Mutations in a minibinder against a Bacillota metallopeptidase family protein

A histidine, the first of two that lie a turn apart on one helix, marks the site on the target, a metallopeptidase family protein from Bacillota. The 64-residue binder lies against this helix and pairs its backbone with a nearby target strand and loop. All structures and changes in binding are computed predictions, not laboratory measurements.

Target sequence: MMLSIERVNQLLDEAVEDYPPQLLRQLTGGIVLLEDTVPDPDAGAEVYVLGEYCWDGLGRYIRLYYGSFAAVLSQEPEEVWAEELRRTLRHELTHHVEGLAGERSLERRDARQLEAFRSAGAYPPGGAGEEA

Starting binder: QNISKGLRLARRDGEIIIIFPNGTEIKRSDFKRLSPRARAEREAENHPNLSPEAFEYLVELYAR

Modelled complex:
């Protein structure tokens, strides 16, 4: 079935509930569901990019591509869309956790930062307004 | 701007194929037959800087 972008956004909101709020707060640019369809230009057989983890001097954010999900999943039941959204979000948040660990590695000090992932998030609060 | 390479999907011969950033592929049906730990291991091949603690959390997510 073809899910609307509005329904996919609801499924994404549900998927986000699996994660500690502190991890999500460190994703300062949020999670953006874009209507775009993004083919992989280097691949054959109609391969589509589902999402990307991005970071720059302004923040860290995830882009998810509704059109790419629809291009592959339009004939699948809603449960398949939900599973693939959860997997894609999980993948991008794993990049985020790696990125946060790299920042703590450059700081060189404190093993407690590694433990934050298990309980409340991947990184202890650093203070308000660290971006830009 | 820095961008990490994401997951891709394809449909081939009626099958959904999961394509990881490292270029490896698996049928979605085969991936679902893997244990939660085996799924987390497959994901971790694409995250070389993942801590052991973060890996165990990923296993827990797949176990749900």
């Amino acid at each position: 079935m073809m899910l609307s972008i509005e329904r996919v956004n609801q499924l994404l909101d549900e998927a986000v509930e699996d994660y500690p709020p502190q991890l999500l707060r460190q994703l300062t640019g949020g999670i953006v569901l874009l209507e775009d369809t993004v083919p992989d230009p280097d691949a054959g057989a109609e391969v589509y990019v589902l999402g990307e983890y991005c970071w720059d001097g302004l923040g860290r954010y995830i882009r998810l591509y509704y059109g790419s999900f629809a291009a592959v999943l339009s004939q699948e039941p809603e449960e398949v869309w939900a599973e693939e959204l959860r997997r894609t979000l999980r993948h991008e948040l794993t990049h985020h956790v790696e990125g946060l660990a790299g920042e703590r590695s450059l700081e060189r000090r404190d093993a407690r930062q590694l433990e934050a992932f298990r309980s409340a998030g991947a990184y202890p609060p650093g203070g308000a307004g660290e971006e830009a | 701007q820095n961008i990490s390479k994401g997951l891709r999907l394809a449909r081939r011969d009626g099958e959904i194929i999961i394509i990881f950033p490292n270029g490896t592929e698996i049928k979605r049906s085969d991936f679902k037959r893997l244990s939660p730990r085996a799924r987390a291991e497959r994901e971790a091949e694409n995250h070389p800087n993942l801590s052991p603690e973060a890996f165990e959390y990923l296993v827990e997510l797949y176990a749900r």

Each trial mutates the template, meaning the best design so far. In trial 1, F31→N in the binder's first helix is likely neutral for binding. Phenylalanine rests against target R87, whereas asparagine hardly reaches it, and several contacts shift elsewhere. The ring seems dispensable, but the template changes only for an improvement, so F31 stays.

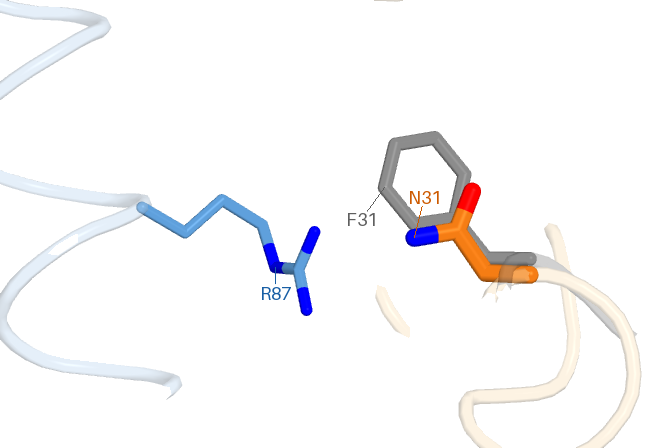
F31→N beside target R87, with the old side chain gray, the new one orange and the target blue. Throughout, dashed lines are the polar contacts of just the one model drawn; only those that persist from model to model count as bonds in the text.

In trial 2, the sequence containing L7→V is predicted to bind with unchanged tightness. This loop residue keeps its backbone hydrogen bond to target L50 and its packing against H91. The shorter valine loses target R87, apparently at little cost.

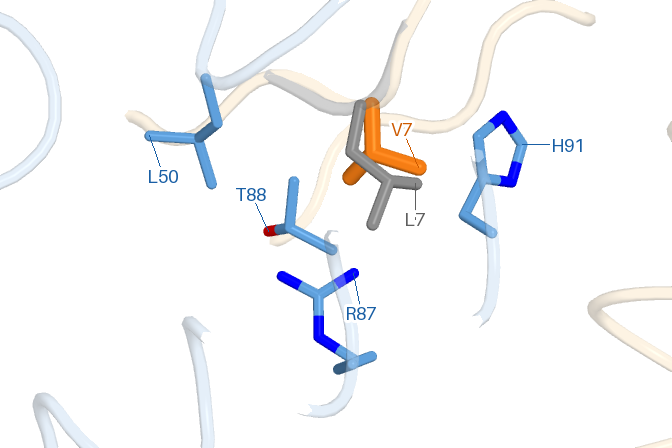
L7→V with target L50, R87, T88 and H91.

For trial 3, calculations indicate that E53→S is neutral toward complex formation. Neither side chain at this third-helix position makes lasting contact with the target, which probably explains why the charge can go.

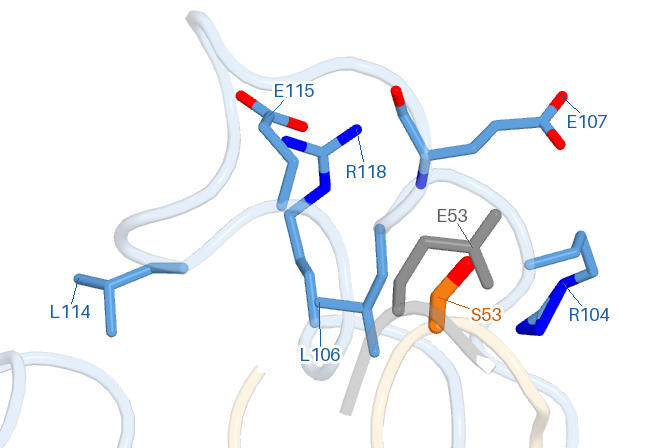
E53→S with target residues including R104, E107 and R118.

In trial 4, E43→G in the second helix is not expected to alter the association. Glycine gives up glutamate's hydrogen bond and packing with target H91. Binder H47 now leans on that histidine and may compensate.

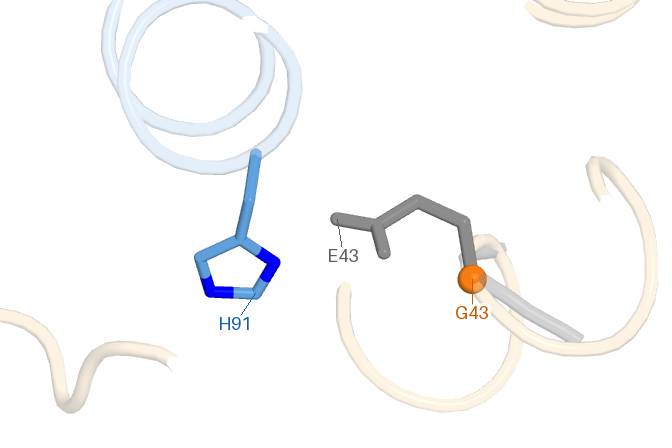
E43→G with target H91.

Carrying N2→D, the modelled complex of trial 5 appears less stable than the template. In the first strand, asparagine lies against target W55 and hydrogen-bonds to its backbone. Aspartate loses all of this and only grazes target Y53. Replacing an amide with a carboxylate, which cannot donate a hydrogen bond, may fray the strand pairing. N2 stays.

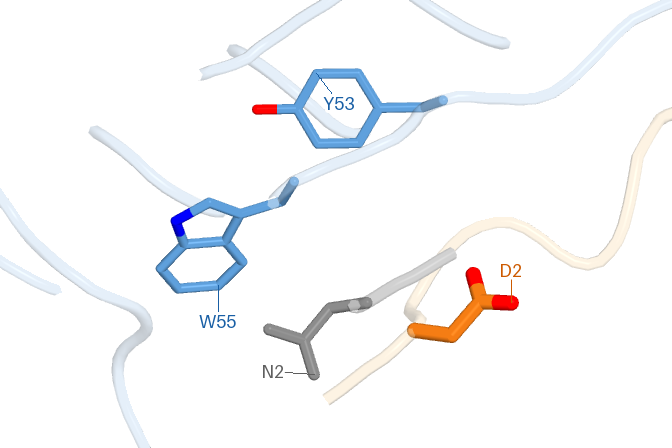
N2→D with target Y53 and W55.

In trial 6, Y57→F in the third helix is predicted to be neutral for binding. Removing the hydroxyl removes a hydrogen bond to the backbone of target D18, but the ring still meets P20 and adds Y19, perhaps an even trade.

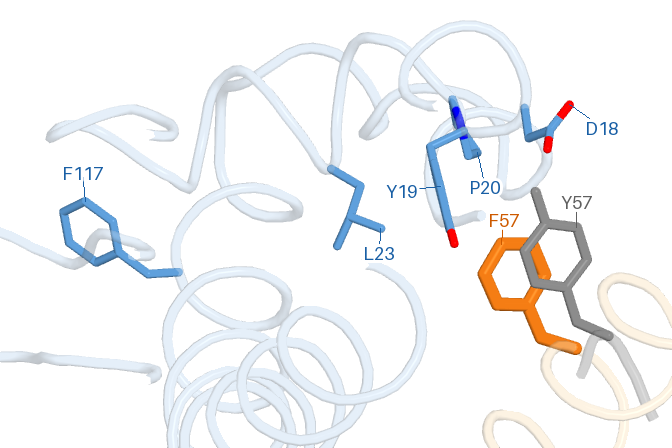
Y57→F with target residues including D18, Y19 and P20.

In trial 7, the sequence containing R64→K is computed to bind as tightly as the template. Either basic side chain at the binder's terminus only brushes target D18, so little is at stake. The starting design remains the template.

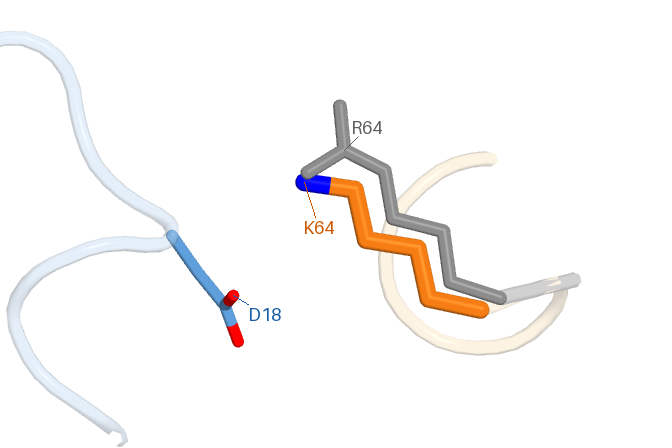
R64→K with target D18.

For trial 8, calculations indicate that Y62→D favors complex formation. Tyrosine in the third helix lies against target R90, while aspartate forms a salt bridge with it, suggesting that this arginine is better met by an opposite charge. Elsewhere, binder L9 and L58 gain packing with target L73 and T94, respectively, and binder Q1 loses a hydrogen bond to target Y61. D62 enters the template.

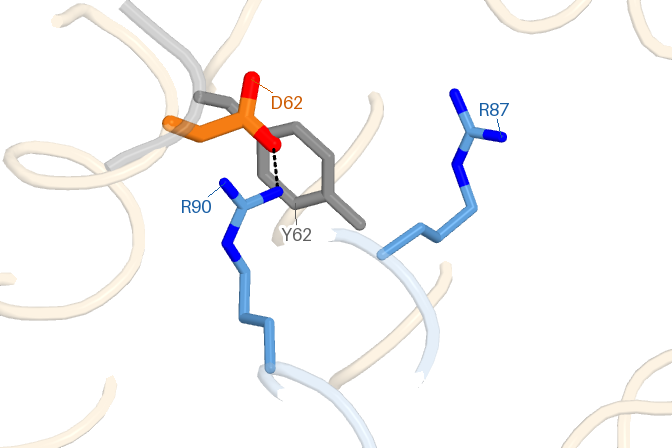
Y62→D with target R87 and R90.

In trial 9, H47→Y is predicted to weaken the association. This loop histidine nestles against target T94, H95 and E98, hydrogen-bonding to H95 and E98. Tyrosine keeps the packing but bonds to target H91 instead, and binder E43 loses its hold on H91. The longer ring seems to disrupt a polar network that histidine fits, and H47 stays.

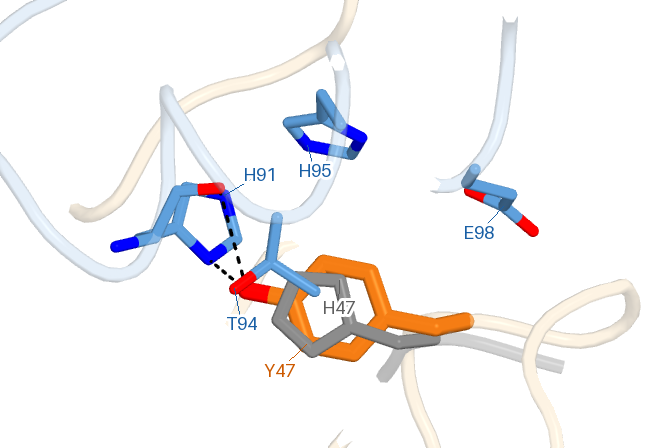
H47→Y with target H91, T94, H95 and E98.

Carrying L7→Q, the modelled complex of trial 10 appears less stable than the template. Glutamine retains leucine's contacts with target L50, R87 and H91 and adds a backbone hydrogen bond to E92, so its contacts do not explain the decline. Since valine is tolerated, the cost may lie in burying a polar amide. L7 is retained.

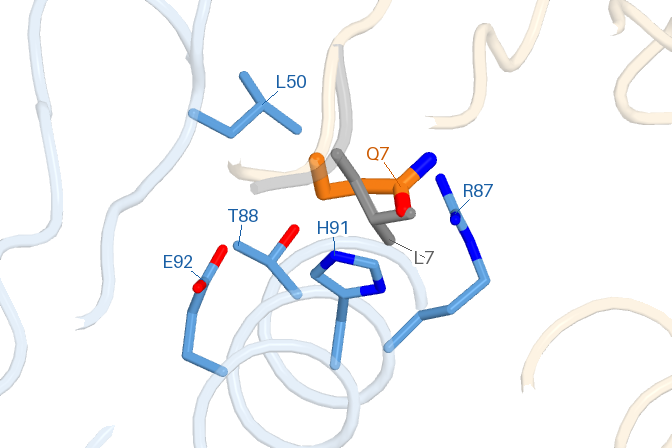
L7→Q with target L50, R87, T88, H91 and E92.

In trial 11, E43→D is predicted to benefit binding. Aspartate hydrogen-bonds to and packs against target H91, just as glutamate does. Binder R28 gains packing with target E84, while binder R39 approaches the like-charged target R87. Given that glycine matches glutamate, the longer acid may contribute little overall, whereas the shorter one may hold H91 with less loss of flexibility. D43 is carried forward.

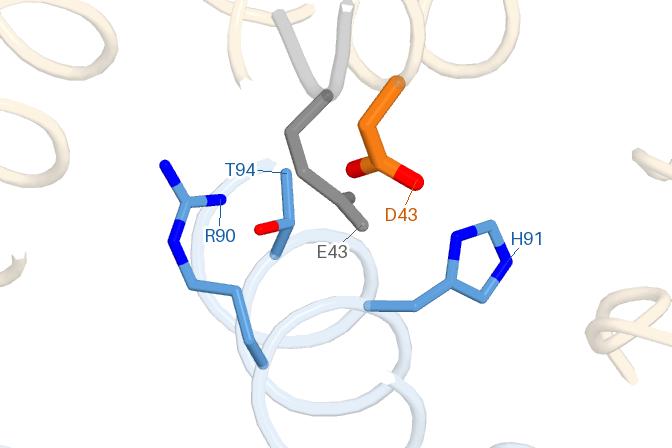
E43→D with target R90, H91 and T94.

In trial 12, the sequence containing F31→R is predicted to bind far more loosely. Arginine, like phenylalanine, touches target R87 but brings a positive charge beside it, and binder D43 loses its contacts with target H91. Repulsion is a plausible cause, since uncharged asparagine is tolerated here. Despite a new salt bridge from binder R12 to target E46, the mutation is dropped.

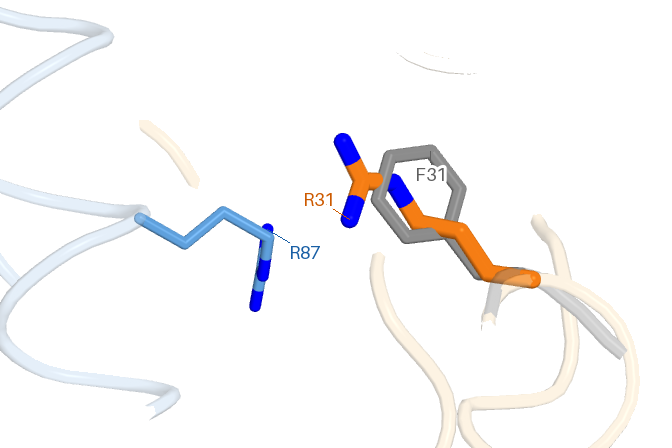
F31→R with target R87.

For trial 13, calculations indicate that S4→F is neutral toward complex formation. Both residues pair through the backbone with target Y53 and touch Y53 and H95. This first-strand position seems to depend more on its backbone than on side-chain size, and serine stays.

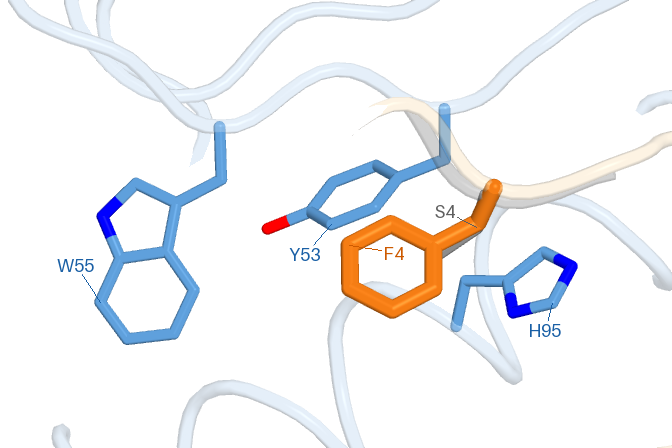
S4→F with target Y53, W55 and H95.

In trial 14, K5→I is expected to weaken the association. The backbone of this loop lysine hydrogen-bonds to target H91 and H95, whereas isoleucine merely skims them and G51. Its branched side chain may disfavor the loop shape those bonds require. K5 is kept.

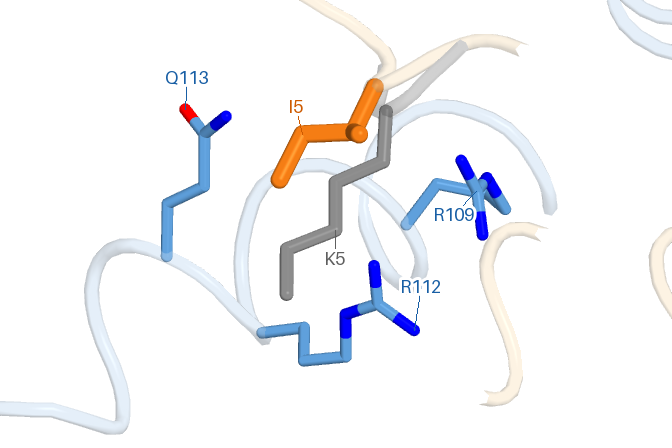
K5→I with target R109, R112 and Q113.

Carrying F31→M, the modelled complex of trial 15 appears more stable than the template. Methionine makes only glancing contact with target R87, where the ring had packed, and no new contact accounts for the gain. With asparagine neutral and arginine strongly unfavorable on earlier templates, a flexible nonpolar side chain may simply fit best. M31 joins the template.

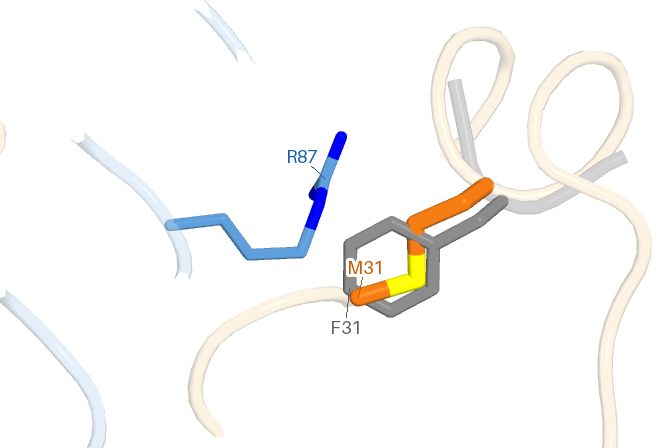
F31→M with target R87.

In trial 16, L9→F is predicted to be detrimental to binding. In the second strand, both residues pair with the backbone of target Y48 and sit among L50, V72 and L73. Phenylalanine also reaches target E84, while binder A10 loses contact with target V47. The ring may overfill this hydrophobic patch and nudge the strand, and L9 stays.

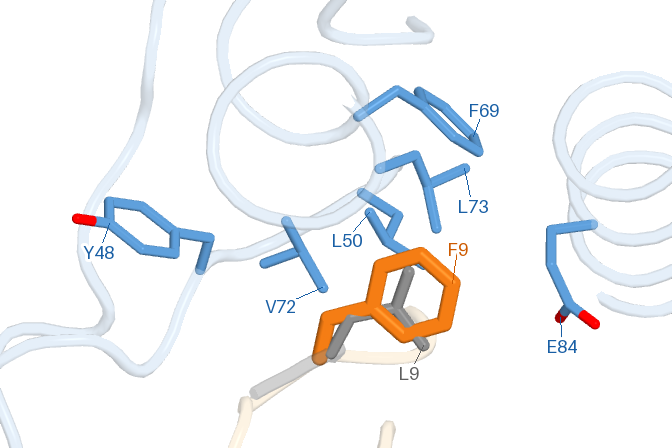
L9→F with target residues including L50, V72, L73 and E84.

The best design combines Y62→D, E43→D and F31→M. Its interface is modelled with confidence, and its predicted binding is far better than that of the starting design.

Final binder: QNISKGLRLARRDGEIIIIFPNGTEIKRSDMKRLSPRARAERDAENHPNLSPEAFEYLVELDAR

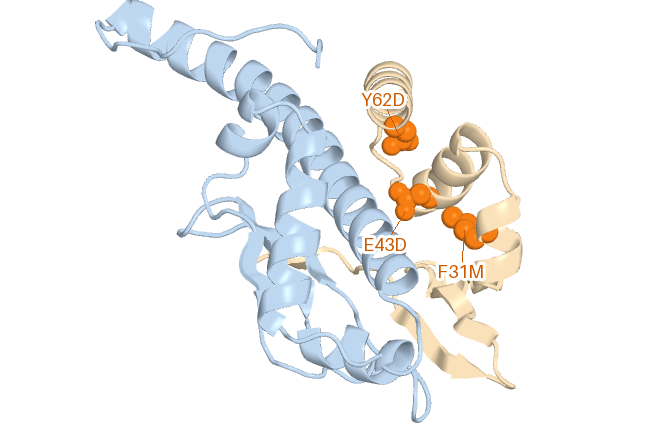
The final complex, with the target pale blue, the binder pale orange and the side chains that differ from the start as orange spheres.

Against this target, the predictions favor a binder that pairs its backbone with target Y48, L50, Y53 and W55. Along that stretch of the binder, they favor asparagine over aspartate at position 2, lysine over isoleucine at 5, an aliphatic residue over glutamine at 7, and leucine over the bulkier phenylalanine at 9. Binder positions 4, 53, 57 and 64 tolerate the substitutions tried.

Along the target's histidine-bearing helix, the predictions favor compact polar partners: binder D62 for target R90, binder D43 for target H91, and binder H47, rather than tyrosine, for target H95 and E98. Beside target R87, methionine is the best residue tried at binder position 31, and a positive charge at that position is the clearest thing to avoid.